Mutating a minibinder against a DinB-like domain-containing protein

The target was a bacterial DinB-like domain-containing protein: MLATWIAAIMSRDLRALRREIEAYRDERDLWRGAPGISNCGGTLALHLAGNIQFFVGTVLGATGYVRDRDAEFGRRDVPRTELLREIDAALAAVECGVARLSDAALSQPFPRPPGGFAVTTGDFLLHLITHLTYHLGQVDYHRRLLTGEAGQIRAVALGELATASSA

The starting binder was: GSSRSYDKEFAEDAVDMLEAALKHSDKSEDSDDYKEAEAFAKKLRKKLKDDEEVDEKERKRVHKKIKKVASGDFLWNYF

The predicted pose of the binder on its target:
């Protein structure tokens, strides 16, 4: 049931991203720059949501989402409520595009070669997990470094794995 | 069997990525690496427009050019 495990981890980390975006006390801080970083938290939220909505939603789930990658990196001062809606759409895309995949489907070529690379669906989905979690860590540090707040979002929670039992 | 549409999509995605790498490059537009990658991107875009095949050797060269002009964050940001 590898697809079920992938979907659980993607959804877990998207929920953590949602909590990160909510945790910026001042909404304007989502769009602040800092030395040595390329992307603020707001940009990363748009990017991660667009990435998942496209590769999982459009390509695997036939959701009809149309991605504008340039807007992900070019937009500024997008309202927090819109960022949260984009993350929620990415969560829905995981349900449509991953949660129902068979293990056999994961061995098939990914239907839209990312950047012209031929890869299997399972391999690329694992990449998408690491990509999401990598940027999630960047969001967490952007927020903490800018605000000085030490609050925890409880990212990467083991209890949210597909086979984890809560005792 | 594969179709002409599928092969063209591979090439279009690769050239799209190279063009994005150039747009967000931290290399000077006057550098040899930038100029060579830009010229190659224009050549391949013209081939795609003219419905000429961009073969596997050319697609691999696209990825090599991306490595030469891409900023350190490009791969994480592009996808």
């Amino acid at each position: 049931m590898l697809a079920t495990w992938i979907a659980a981890i993607m959804s877990r980390d998207l929920r953590a991203l949602r909590r990160e975006i909510e945790a910026y006390r001042d909404e304007r801080d989502l769009w602040r720059g800092a030395p040595g970083i390329s992307n603020c938290g707001g940009t990363l939220a748009l990017h991660l949501a667009g990435n998942i909505q496209f590769f999982v939603g459009t390509v695997l789930g036939a959701t009809g989402y149309v991605r504008d990658r340039d807007a992900e990196f070019g937009r500024r001062d997008v309202p927090r409520t819109e960022l949260l809606r984009e993350i929620d759409a990415a969560l829905a895309a995981v349900e449509c595009g991953v949660a129902r995949l068979s293990d056999a489907a994961l061995s098939q070529p990914f239907p839209r070669p990312p950047g012209g690379f031929a890869v299997t669906t399972g391999d690329f989905l694992l990449h998408l997990i690491t990509h999401l979690t990598y940027h999630l860590g960047q969001v967490d540090y952007h927020r903490r470094l800018l605000t000085g707040e030490a609050g925890q979002i409880r990212a990467v929670a083991l209890g949210e794995l597909a086979t984890a039992s809560s005792a | 069997g594969s179709s002409r549409s599928y092969d063209k999509e591979f090439a279009e995605d690769a050239v799209d990525m190279l063009e994005a790498a150039l747009k967000h490059s931290d290399k000077s537009e006057d550098s040899d690496d930038y100029k060579e990658a830009e010229a190659f991107a224009k050549k391949l875009r013209k081939k795609l427009k003219d419905d000429e095949e961009v073969d596997e050797k050319e697609r691999k060269r696209v990825h090599k050019k991306i490595k030469k002009v891409a900023s350190g964050d490009f791969l994480w940001n592009y996808f």

All structures were computer models, and every effect on binding was predicted from them rather than measured.

In the first step, the binder mutations Ala14→Asp, Asn77→Gly and Tyr78→Met greatly weakened predicted binding. In the starting design, Asn77 had hydrogen-bonded to target Asn39 and His47, Tyr78 had lain against target Arg69, and Ala14 had grazed target Gly115 and Gly116. The variant could not be placed reliably, so the cause was uncertain. Glycine may have loosened the fourth helix, or a carboxylate may have sat badly beside the target's glycines. The starting design remained the running best.

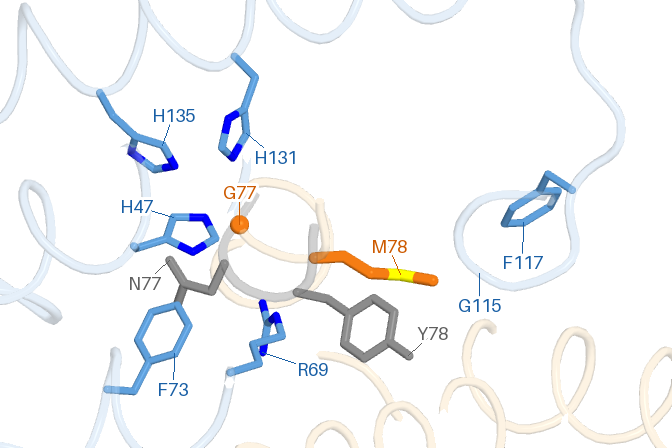
Asn77→Gly and Tyr78→Met near target His47, Arg69 and Phe73, with old side chains gray, new ones orange and target residues blue. In every panel, a dashed line is a polar contact in that particular model; only those that persist from model to model count as bonds in the text.

The outcome of Phe10→Met, Asp13→Glu and Lys27→Leu was a predicted gain in binding, and all three were carried forward. On the binder's first helix, Met10 kept the packing against target Pro113 and Ala118 and added Gly116. The longer Glu13 preserved the salt bridge to target Arg112 and reached Pro113. Binder Glu9 also settled onto that proline, and binder Tyr6 gained a hydrogen bond to the backbone of target Phe110. Leu27 made no lasting contact, so a closer fit between helix and target loop seemed the likeliest explanation.

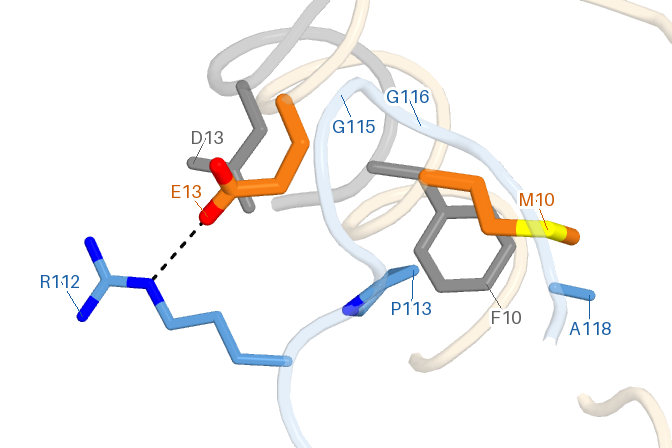
Asp13→Glu and Phe10→Met beside target Arg112, Pro113, Gly116 and Ala118.

For Tyr6→Glu, Met10→Ile, Met17→Phe and Trp76→Gln, the prediction was essentially unchanged affinity, and none was kept. Glu6 lost the tyrosine's hold on target Phe110 and Pro113, and Ile10 fell short of target Ala118. In exchange, Phe17 reached target Phe117, while Gln76 still rested on target Tyr134 and added hydrogen bonds to His135 and Gln138. Gains and losses may have cancelled.

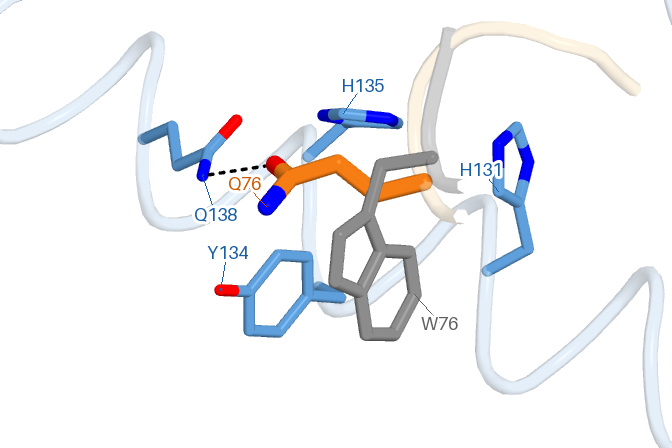
Trp76→Gln among target His131, Tyr134, His135 and Gln138.

Next to the running best, the variant with Tyr6→Leu, Glu9→Tyr, Glu13→Pro and Ala14→Tyr was predicted to bind far worse. No trustworthy complex emerged. The mutations removed both glutamates that had paired with target Arg112, but geometry may have mattered more: proline tends to break a helix, and tyrosine was probably too bulky for the place Ala14 had occupied.

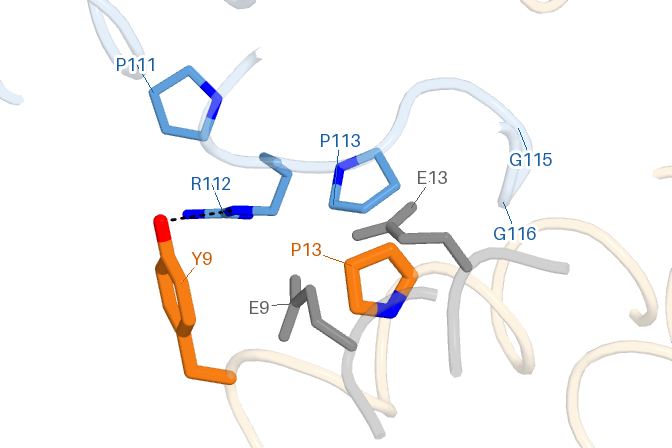
Glu13→Pro and Glu9→Tyr beside target Pro111, Arg112 and Pro113.

Computed affinity after Tyr6→Leu, Glu13→Gln and Asp73→Ser stood below that of the running best. Leu6 still touched target Pro113 but had no hydroxyl to offer the Phe110 backbone. Gln13 lay against target Arg112 without a salt bridge, and the shorter Ser73 lost the hydrogen bond to target Ser38. Each mutation removed a polar interaction, so the cost could not be assigned to any one.

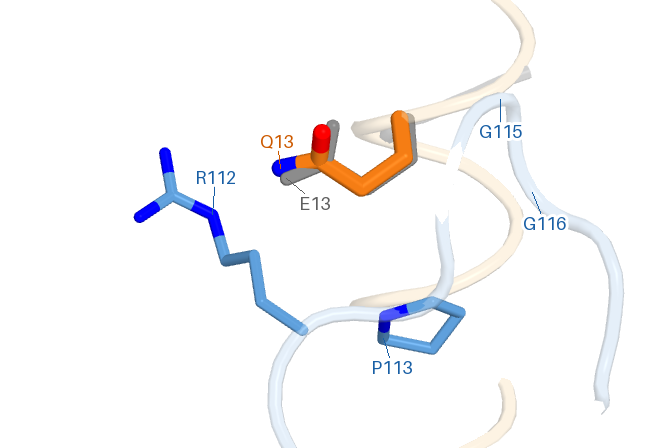
Glu13→Gln with target Arg112, Pro113 and Gly115.

Together, Tyr6→Glu, Met10→Arg and Lys23→Gln weakened predicted binding. Glu6 again fell out of contact, and Arg10 kept target Pro113 but left Gly116 and Ala118, a small nonpolar patch that presumably had little to offer a charged side chain. Farther along the helix, neutral Gln23 gave up the salt bridge to target Asp70. Binder Glu13 also slipped off the target's Pro113.

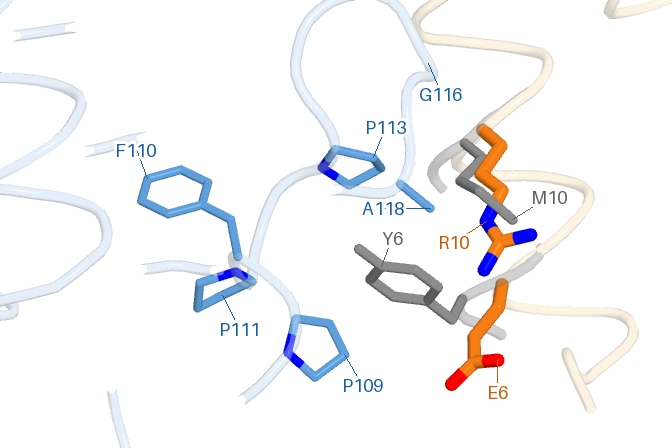
Met10→Arg and Tyr6→Glu near target Phe110, Pro113, Gly116 and Ala118.

The outcome of Ser2→Tyr, Tyr6→Glu, Glu38→Arg and Phe40→Leu was a loss of modelled binding. Positions 38 and 40, on the binder's second helix, had no stable contact with the target before or after, and Tyr2 only brushed target Ala118. Losing the Tyr6 contacts with target Phe110 and Pro113 was the most visible cause, perhaps less well compensated than in the third step, though an effect on the binder's fold was also possible.

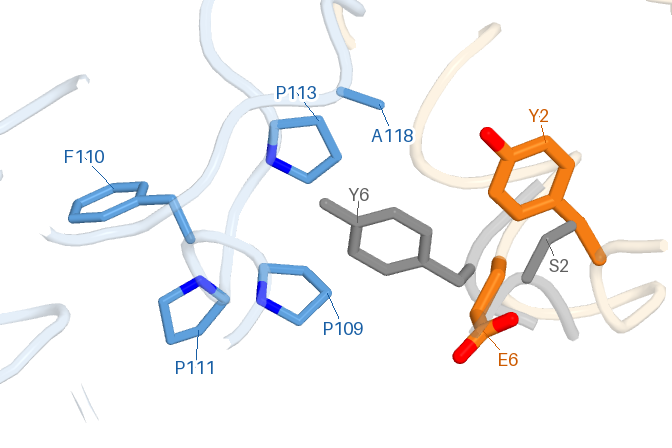
Tyr6→Glu and Ser2→Tyr near target Pro109, Phe110, Pro113 and Ala118.

For Glu9→Leu, Ile66→Val, Trp76→Asp and Asn77→Ser, the prediction was a gain of affinity, making this the running best. Leu9 gave up a salt bridge to target Arg112 but offered Pro113 a nonpolar partner, while Val66 stayed out of the interface. On the fourth helix, Asp76 hydrogen-bonded to target Tyr134 as well as leaning on it, and its backbone exchanged target His47 for His135. Ser77 lost the bond to target Asn39, stayed against Phe73 and bonded to Arg69 through its backbone. Small side chains may have helped the main chain settle here, although no mutation was tested alone.

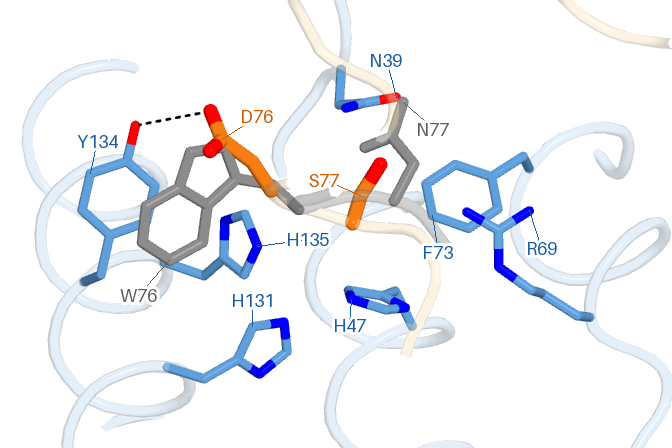
Trp76→Asp and Asn77→Ser among target Asn39, Arg69, Phe73, Tyr134 and His135.

Compared with that design, the Ser2→Phe, Glu13→Tyr and Met17→Phe variant was predicted to bind better, and it became the running best. Near the binder's N terminus, where serine had held nothing, Phe2 lay against target Pro109 and Ala118. Tyr13 traded the salt bridge with target Arg112 for a hydrogen bond and packed against both Arg112 and Pro113. Phe17 covered target Gly115 as methionine had. Aromatic rings pair well with proline and arginine, which plausibly accounted for the gain.

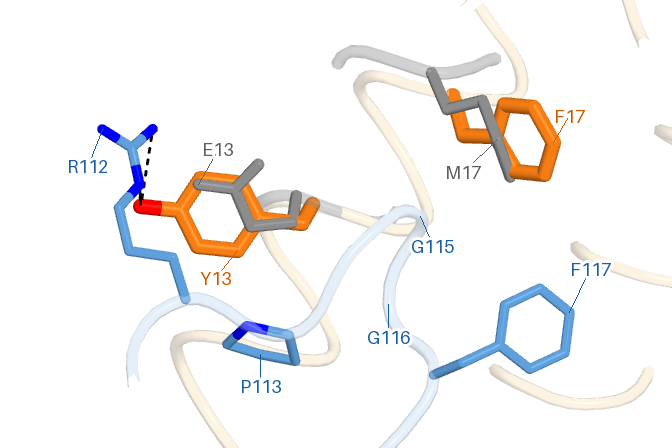
Glu13→Tyr and Met17→Phe beside target Arg112, Pro113, Gly115 and Phe117.

Predicted affinity after Phe2→Gln, Leu9→Ala, Tyr13→Lys and Phe17→His fell far below that of the running best. The modelling found no dependable binding mode. These mutations stripped away much of the nonpolar surface that had covered target Pro109, Pro113 and Gly115, and Lys13 would have brought a like charge up to target Arg112. Either could have contributed.

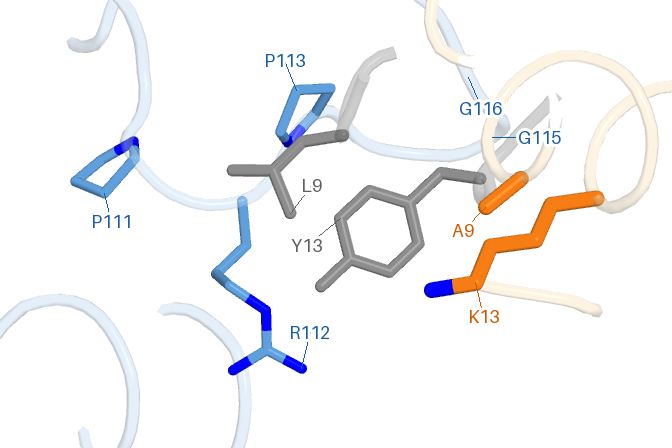
Tyr13→Lys and Leu9→Ala near target Pro111, Arg112 and Pro113.

Introducing Phe2→Met, Phe17→Leu and Lys23→His weakened computed binding. Met2 retained target Pro109 but not Ala118, while Leu17 still sat on target Gly115. His23, likely to be mostly uncharged, no longer paired with target Asp70. This was the second loss to accompany replacement of Lys23, suggesting that its salt bridge was useful, though other contacts went each time.

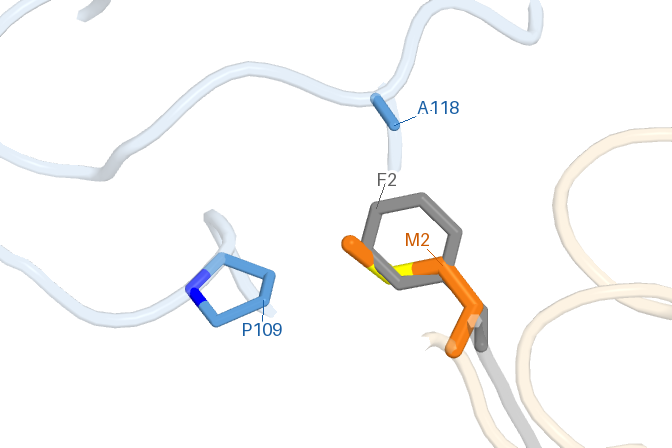
Phe2→Met with target Pro109 and Ala118.

The outcome of Tyr13→Phe, Ser77→Ala and Tyr78→Leu was no real change in predicted binding, so the running best stood. Phe13 kept the packing against target Arg112 and Pro113 without the hydrogen bond, and Ala77 stayed against target His47 and Phe73, which suggested that neither hydroxyl was essential. The binder's tail rearranged its backbone hydrogen bonds, with Leu78 switching from target Arg69 to His127 and Phe79 from target Asn51 to Arg69.

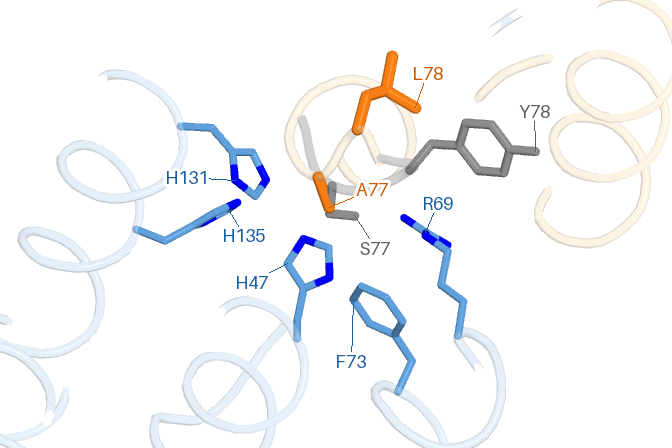
Ser77→Ala and Tyr78→Leu among target His47, Arg69 and Phe73.

For Tyr6→His, Met10→Tyr and Ser77→Asn, the prediction was a loss of affinity. In the running best, Tyr6 nestled among target Pro109, Pro111 and Pro113 and bonded to the Phe110 backbone; the shorter histidine maintained none of this. Tyr10 lost target Gly116, and Asn77 regained the bond to target Asn39 but no longer packed against His47. The vacated proline site seemed the likeliest source of the loss.

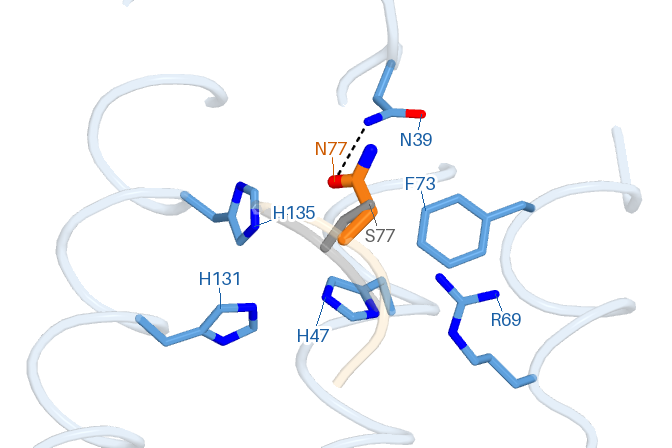
Ser77→Asn with target Asn39, His47, Arg69 and Phe73.

Beside the running best, the Tyr13→Asp, Ala14→Asn and Phe79→Tyr variant was expected to bind far worse. Asp13 restored a salt bridge to target Arg112 at the expense of the ring's packing, and Asn14 gained a hydrogen bond to the backbone of target Gly116. Tyr79 still lay against target Phe55, Pro114 and Gly115 but lost its backbone bond to Arg67. These contacts did not explain so large a drop. Crowding at binder position 14 and a hydroxyl in nonpolar surroundings at 79 were both possibilities.

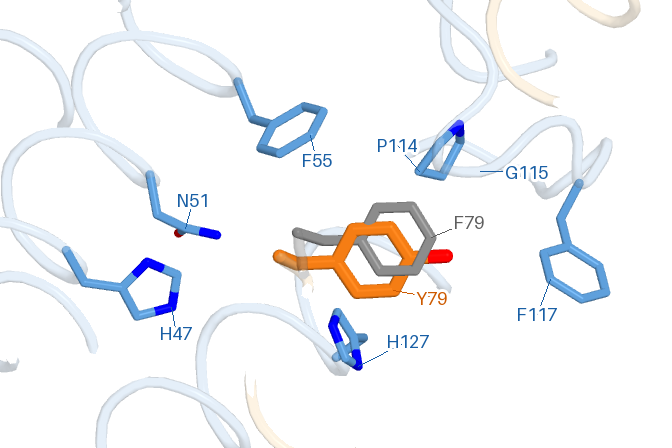
Phe79→Tyr among target Asn51, Phe55, Pro114 and Gly115.

The combination Tyr6→Trp, Tyr13→Trp and His63→Val left predicted affinity far below that of the running best. With no reliable placement for the variant, only the old contacts offered clues. His63, on the binder's third helix, had bonded to the backbone of target Gly115 and rested on Phe117, and a valine side chain could not supply that bond. The tryptophans may also have been too large for the tyrosines' sites.

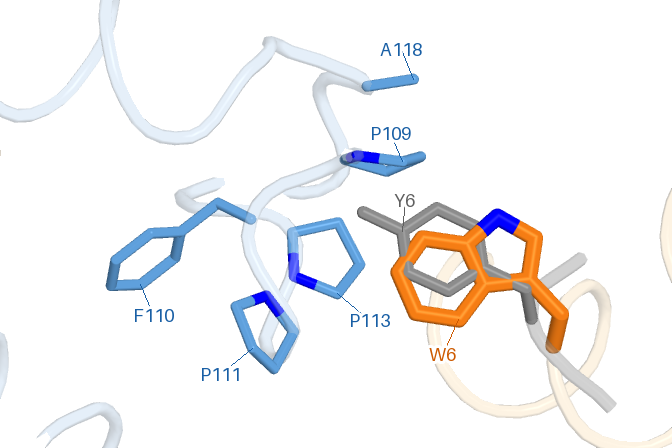
Tyr6→Trp, overlaid on the earlier design's pose, near target Pro109, Phe110, Pro111 and Pro113.

The mutations Phe2→Lys, Phe17→Tyr, His63→Asn and Asp76→Arg sharply weakened predicted binding. Again the complex was too uncertain to read. Lys2 put a charge where a ring had covered target Pro109 and Ala118, Asn63 may have fallen short of target Gly115, and Arg76 reversed the charge beside target Tyr134. Any of these, or the new hydroxyl on Tyr17, could have been responsible.

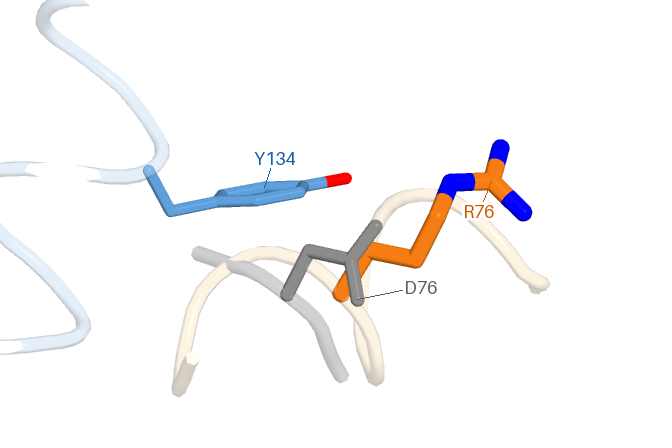
Asp76→Arg, overlaid on the earlier design's pose, beside target Tyr134.

The best design overall came from the ninth step and was predicted to bind far better than the start, with a confidently modelled interface. It carried Ser2→Phe, Glu9→Leu, Phe10→Met, Asp13→Tyr, Met17→Phe, Lys27→Leu, Ile66→Val, Trp76→Asp and Asn77→Ser.

Its sequence was: GFSRSYDKLMAEYAVDFLEAALKHSDLSEDSDDYKEAEAFAKKLRKKLKDDEEVDEKERKRVHKKVKKVASGDFLDSYF

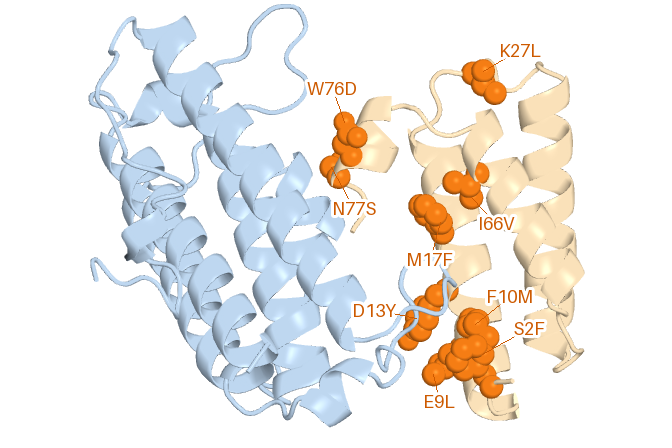
The whole final complex, with the target pale blue, the binder pale orange and side chains that differ from the start as orange spheres.

Since mutations always came in groups, the preferences at single positions were inferences. Over the target loop from Pro109 to Ala118, the predictions favored an aromatic and nonpolar binder face: Phe2, Tyr6 with its bond to the target backbone, Leu9, Met10, tyrosine or phenylalanine at 13, and a large hydrophobic residue at 17. They also favored keeping the binder's polar links, Lys23 to target Asp70, His63 to target Gly115 and Asp73 to target Ser38. The binder's C-terminal end worked largely through backbone hydrogen bonds and allowed more variety, with aspartate or glutamine serving at 76, serine or alanine at 77 and tyrosine or leucine at 78, while Phe79 lay against target Phe55 and Pro114.

The predictions disfavored variants that enlarged binder Ala14, replaced Lys23 or His63, or put proline or glycine into the contacting helices, and no replacement of Tyr6 came with a gain. They also argued against positive charge at binder positions 2, 10, 13 and 76, and against thinning the nonpolar cover over the target's prolines.